# Designing a nanobody against an Altiarchaeales peptidase A2 protein

The target is a peptidase A2 domain-containing protein from unclassified Candidatus Altiarchaeales, and the sequence used may be just one domain of it. The site is a surface of strands and loops with hydrophobic side chains set among charged ones. Structures and outcomes here are all computed: each verdict comes from a predicted complex, and none from an experiment.

Target sequence: MDMILFPDWNIESFTFDVQIGNEKFIGFVDTGADDTAIKEESYIRTKREPLPVTVDVETLSGVKALPQDIVEIEFLGISRTSRIVISPRKFAPSLEKTGVEVLIGRRHLNKVVITIDSDSGIEISEKSYS

Starting nanobody: DVQLVESGGGLVQPGGSLRLSCAASGRISSSHLFGWFRQAPGKEREFVVAIPWGPGGDDAVSLEGRFTISRDNAKNTVYLQINSLRPEDTAVYYCASEDIGRGKPSSLGRGGAYWGQGTLVTVSS

Numbering is sequential along each chain and follows no antibody scheme. The starting binder gathers Leu33, Pro52, Val61 and Ile100 around target Ile70, while its Phe47 lies against target Pro52 and Val53. Salt bridges link binder Asp59, Arg102 and Arg110 to target Arg107, Glu74 and Glu49, respectively.

## The Ser82 strand and the middle of CDR3

The first mutant has glutamine in place of Asp59 in CDR2 and tyrosine in place of Lys104 in CDR3. Asp59 hydrogen-bonds to target Ser82 as well as pairing with Arg107, while Lys104 only grazes target Arg48. The mutant ranks worse than the start and cannot be placed reliably on the target. Losing the salt bridge is a plausible cause, but either substitution could be responsible.

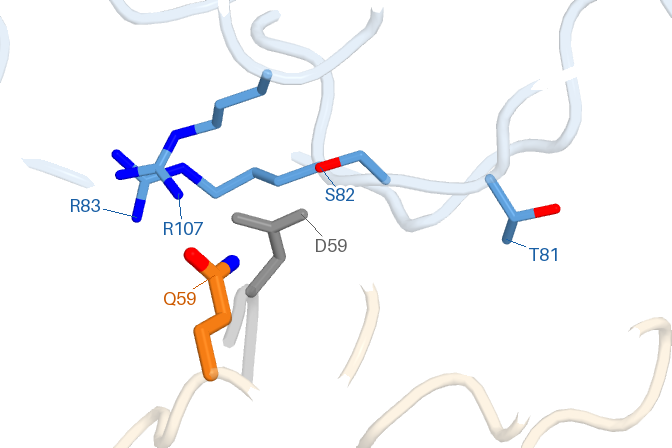
Glutamine in place of Asp59 near target Ser82 and Arg107, with the old side chain gray, the new one orange and target residues blue. The close-ups each come from a single predicted structure, whose polar contacts are dashed; the text follows the consensus of the predictions, so the two can differ.

Next comes tryptophan alone in place of Lys104, the residue at the fringe of target Arg48. This is predicted to be damaging, and the binding mode is again uncertain. So light a contact does not explain the loss, though the loop may accommodate a flexible lysine more easily than a bulky ring.

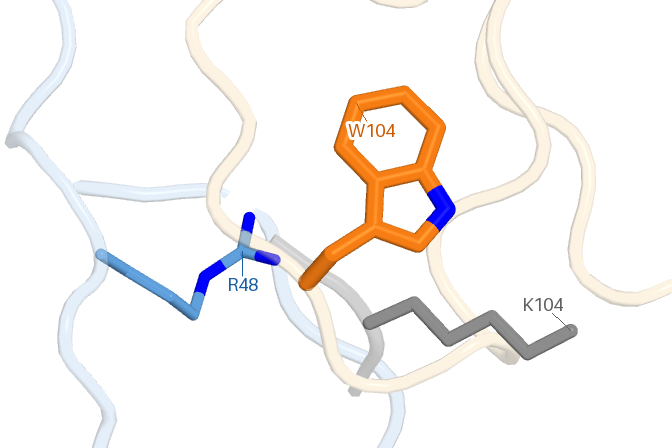
Tryptophan in place of Lys104, with target Arg48.

Glutamate in place of Asp59, the partner of target Ser82 and Arg107, is combined with tyrosine in place of Gly103, which brushes target Gly21. The pair ranks worse, with no dependable complex to inspect. Glutamate keeps the charge but reaches farther, and tyrosine restricts a flexible backbone, so either might disturb the fit.

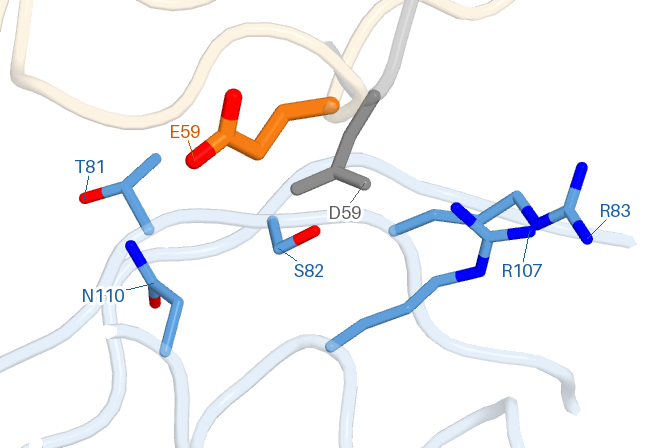
Glutamate in place of Asp59, with target Ser82, Arg107 and Asn110.

## CDR3 along Arg48 and Glu49

The following mutant carries glutamate in place of Pro105, a CDR3 residue that skims target Thr46, Lys47 and Arg48. It ranks better and becomes the running best. Glu105 itself makes no lasting contact, but the backbone of binder Gly103 gains a hydrogen bond to target Asn22, while that of Arg102 loses one to target Glu72. Removing the proline ring may let the loop settle differently.

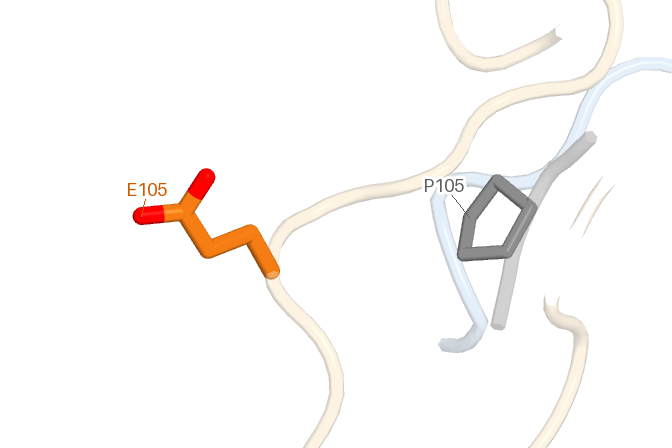
Glutamate in place of Pro105, with no target residue near enough to be drawn.

Valine in place of Leu33 in CDR1 arrives with glutamine in place of Ser107 in CDR3. The leucine rests on target Ile70, and the serine just reaches target Arg48. Together they are predicted to be advantageous, and both join the running best. Val33 keeps the Ile70 contact, while Gln107 lies along Arg48 and Glu49 and hydrogen-bonds to the Glu49 backbone. Binder Ile100 also gains contact with target Glu72. Glutamine's longer reach is an attractive explanation, although neither substitution is tested alone.

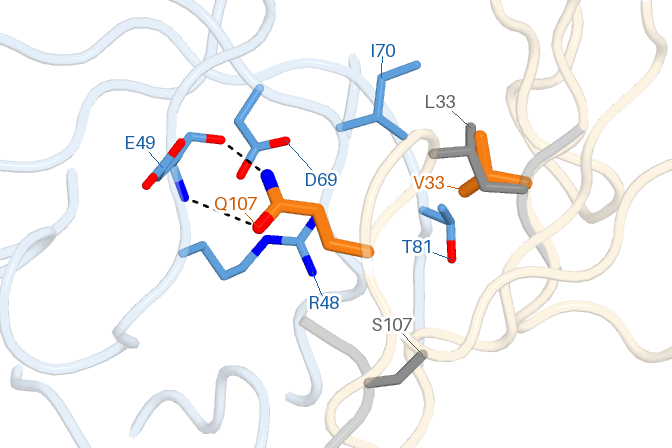
Glutamine in place of Ser107 and valine in place of Leu33, with target Arg48, Glu49 and Ile70.

Glutamate in place of Gln107 then alters the charge of the side chain lying against target Arg48 and Glu49. The result ranks worse. Glu107 has only a glancing contact with target Lys47, and the binder loses both the Ile100 contact with Glu72 and a salt bridge that its Glu98 makes with Arg48 in the running best. A carboxylate cannot donate a hydrogen bond as the amide can, and Glu49 probably repels it.

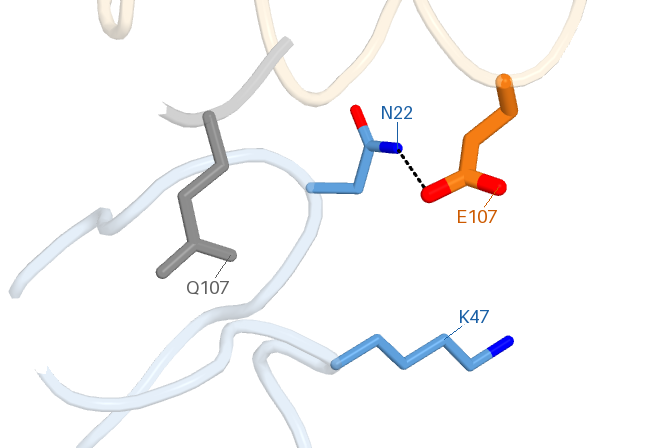
Glutamate in place of Gln107, with target Asn22 and Lys47.

## Charged neighbours of the Ile70 patch

One mutant pairs lysine in place of Pro55 in CDR2 with aspartate in place of Gly101 in CDR3. The proline lightly touches target Arg80 and Thr81, and the glycine is just within reach of target Glu72. It ranks far worse. Lys55 presses against Arg80, Asp101 sits near Glu72, and binder Ser30 loses a backbone hydrogen bond to Thr81. Each new charge faces a like charge, so repulsion is the likely cause, with the share of each unknown.

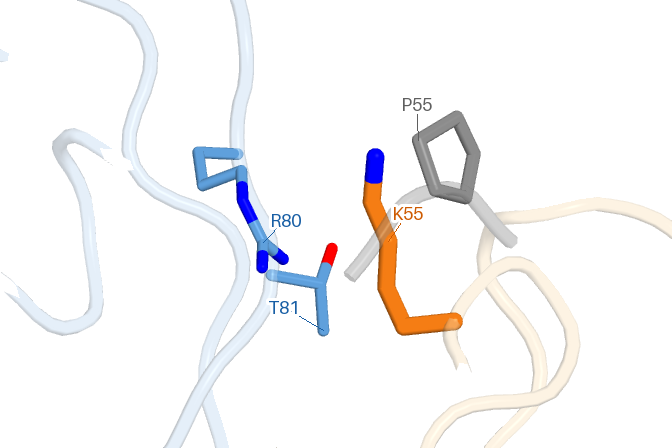
Lysine in place of Pro55, with target Arg80 and Thr81.

Tyrosine in place of Glu98 changes the CDR3 residue that pairs with target Arg48. The substitution is predicted to be damaging. Tyr98 finds no steady partner, and although binder Glu105 gains a hydrogen bond to target Asn22, the links from Ser30 to Thr81, Ile100 to Glu72 and Gly103 to Asn22 disappear. The salt bridge may help hold the whole loop in position.

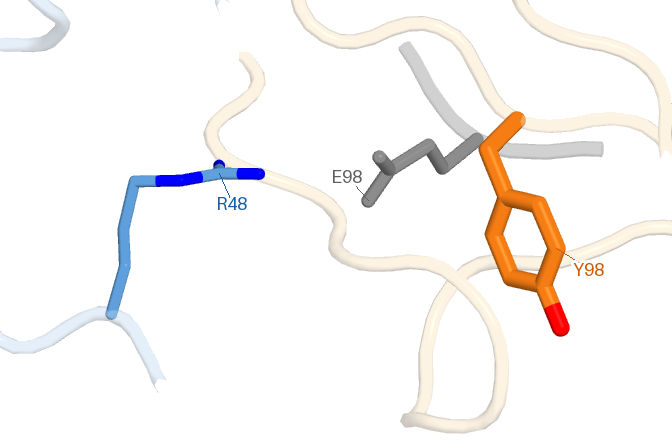
Tyrosine in place of Glu98, with target Arg48.

## CDR2 and CDR3 across the strands

In CDR2, tryptophan goes in place of Ile51, which has only marginal contact with target Ile70. This mutant ranks far worse and has no trustworthy placement. The residue here usually points into a nanobody's own core, so the large ring may distort CDR2.

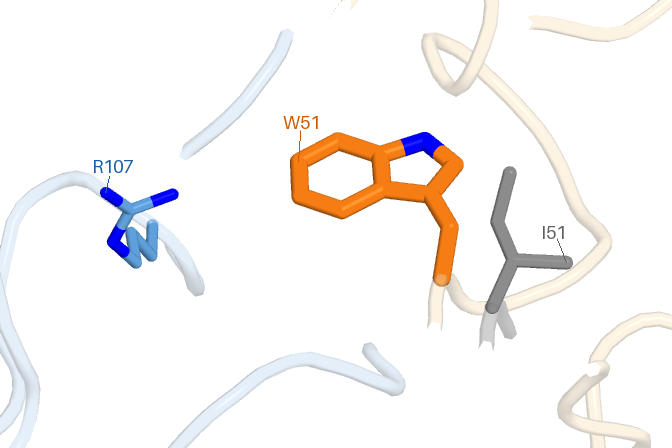
Tryptophan in place of Ile51, with target Arg107.

Asparagine in place of Arg102 changes a CDR3 side chain that leans on target Gln19 and pairs with Glu74. It is predicted to be tolerated, with no clear gain, and the running best stands. Asn102 nestles in, hydrogen-bonding to Glu74, to the backbone of Gln19 and Gly21, and through its own backbone to Glu72. Binder Glu105 also bonds to Asn22. These gains seem to be offset by the lost salt bridges to Glu74 and Arg48, and by looser packing at binder Asp59 and Ile100.

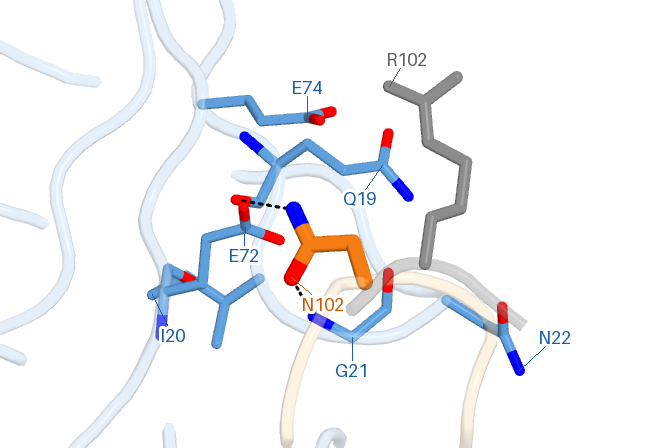
Asparagine in place of Arg102, with target Gln19, Gly21, Glu72 and Glu74.

The next substitution is isoleucine in place of binder Pro52, which sits against target Ile70 and Thr81. The prediction is strongly damaging, and the complex becomes uncertain. Since both residues are hydrophobic, the proline's compact shape or its constraint on CDR2 is probably what matters.

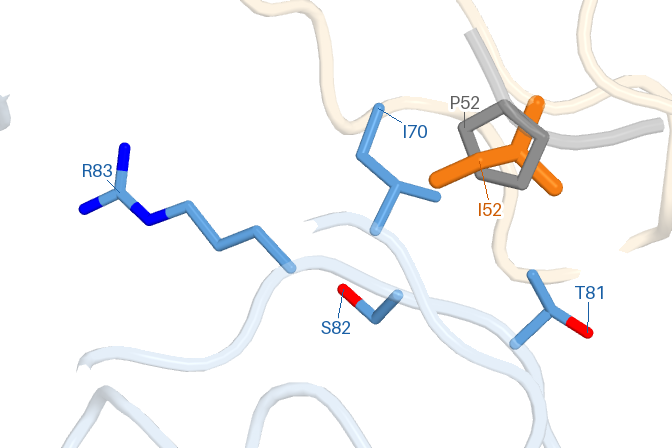
Isoleucine in place of Pro52, with target Ile70, Thr81 and Ser82.

Lysine goes in place of Arg110 in CDR3, which in the running best only skirts target Glu49 and Pro50. The ranking is essentially unchanged, and arginine stays. Lys110 forms a salt bridge with Glu49, but an ion pair at the rim may be worth little when water competes for both partners.

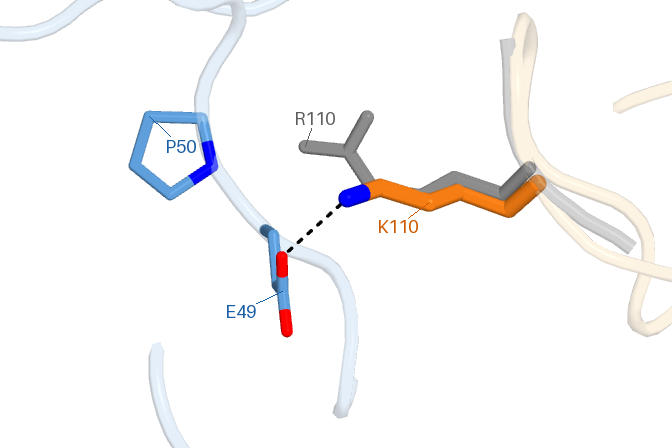
Lysine in place of Arg110, with target Glu49 and Pro50.

Phenylalanine in place of Ile100 enlarges a CDR3 residue that contacts target Ile70, Val71 and Glu72. It ranks better and is carried forward. The ring lies against a different set of target residues, Ile20, Gly21 and Arg48, where its broad face probably covers surface that isoleucine cannot reach.

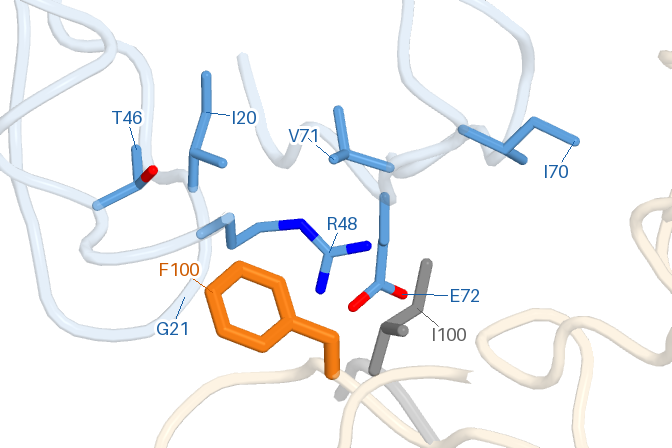
Phenylalanine in place of Ile100, with target Ile20, Gly21, Arg48 and Ile70.

## The rims at Glu74 and Arg80

Asparagine in place of Arg102 returns, now alongside Phe100, with the arginine still touching target Gln19 and Glu74. This time the mutant ranks far worse. Asn102 holds no stable contact, the Glu98 salt bridge and the Ser30 hydrogen bond vanish, and Asp59 sits less snugly on Ser82. Binder Ser106 gains a backbone hydrogen bond to Arg48. Phe100 may keep the short amide from its earlier niche near Gly21, leaving nothing to replace the Glu74 salt bridge.

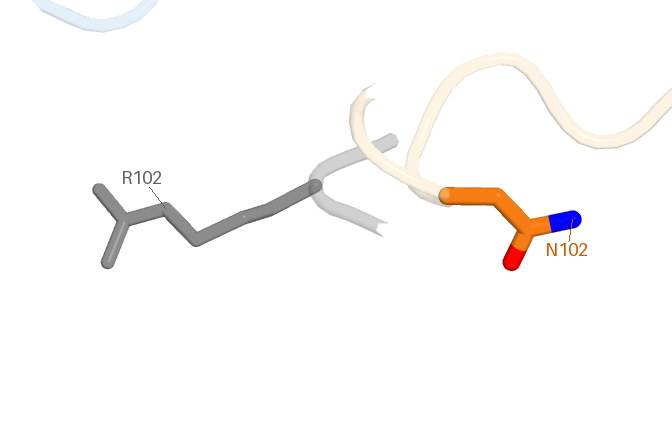
Asparagine in place of Arg102, with no target residue near enough to be drawn.

Aspartate in place of Pro55 is tried with serine in place of Ala113 in CDR3. The proline grazes target Arg80, Thr81, Asn110 and Tyr129, while the alanine has no consistent contact. The pair ranks about the same and is not kept. Asp55 forms a salt bridge with target Lys111, and Ser113 finds no partner. Any benefit may be cancelled by the loss of Asp59 packing against Ser82, Phe100 against Gly21, and the Gly103 bond to Asn22.

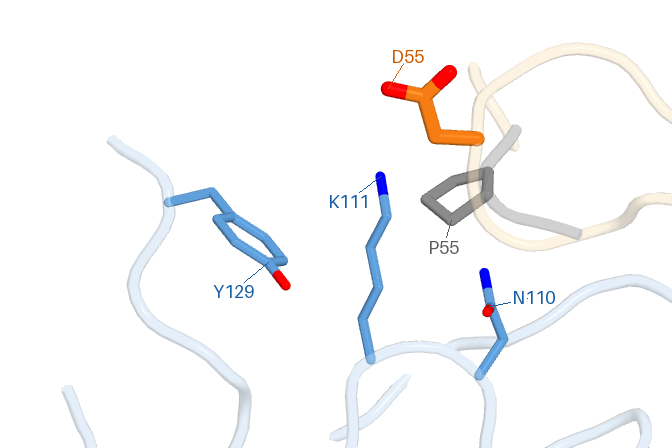
Aspartate in place of Pro55, with target Asn110, Lys111 and Tyr129.

Aspartate in place of Pro55, near target Arg80, is also combined with asparagine in place of Arg102, the partner of target Glu74. The combination is predicted to be tolerated and leaves the running best unchanged. Asp55 again pairs with Lys111, Asn102 stays unengaged, and the Phe100 contact with Gly21 and the Gly103 bond to Asn22 are lost. Because Asn102 alone is so costly in this background, Asp55 appears to compensate, perhaps through its salt bridge.

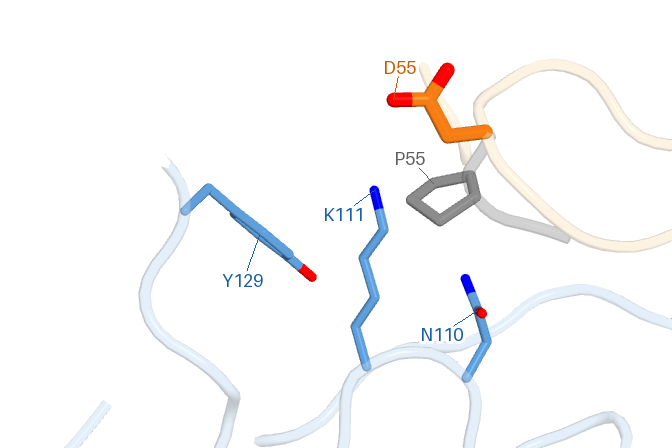
Aspartate in place of Pro55 in the Asn102 mutant, with target Asn110, Lys111 and Tyr129.

## What the target wants

The overall best design carries Val33, Phe100, Glu105 and Gln107. It ranks far better than the start, and its predicted interface is moderately confident.

Final nanobody: DVQLVESGGGLVQPGGSLRLSCAASGRISSSHVFGWFRQAPGKEREFVVAIPWGPGGDDAVSLEGRFTISRDNAKNTVYLQINSLRPEDTAVYYCASEDFGRGKESQLGRGGAYWGQGTLVTVSS

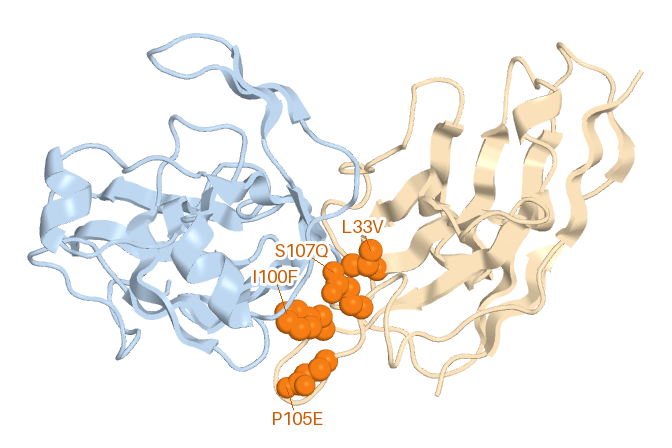
The final complex, with the target pale blue, the binder pale orange and the side chains that differ from the start as orange spheres.

The predictions favor a compact hydrophobic centre, with binder Val33, Pro52 and Val61 around target Ile70, Phe47 over target Leu51 to Val53, and an aromatic ring at position 100 against target Ile20, Gly21 and Arg48. Around it they favor matched polar partners: an acid at binder position 98 for target Arg48, a neutral amide at 107 for the Glu49 backbone, and arginine at 102 for Glu74, particularly alongside Phe100. Glutamate is preferred to proline at 105, and in the final model it joins Gly103 in bonding to target Asn22. Binder Asp59 seems worth keeping for target Ser82 and Arg107, though it is never changed alone.

The predictions disfavor tryptophan at binder positions 51 and 104, isoleucine at 52, tyrosine at 98 and glutamate at 107, and they caution against placing like charges beside target Arg80 and Glu72. New salt bridges at the rim, from binder position 55 or 110, bring no net gain over the running best. A substitution tolerated in one CDR3 background needs checking again once a neighbour changes.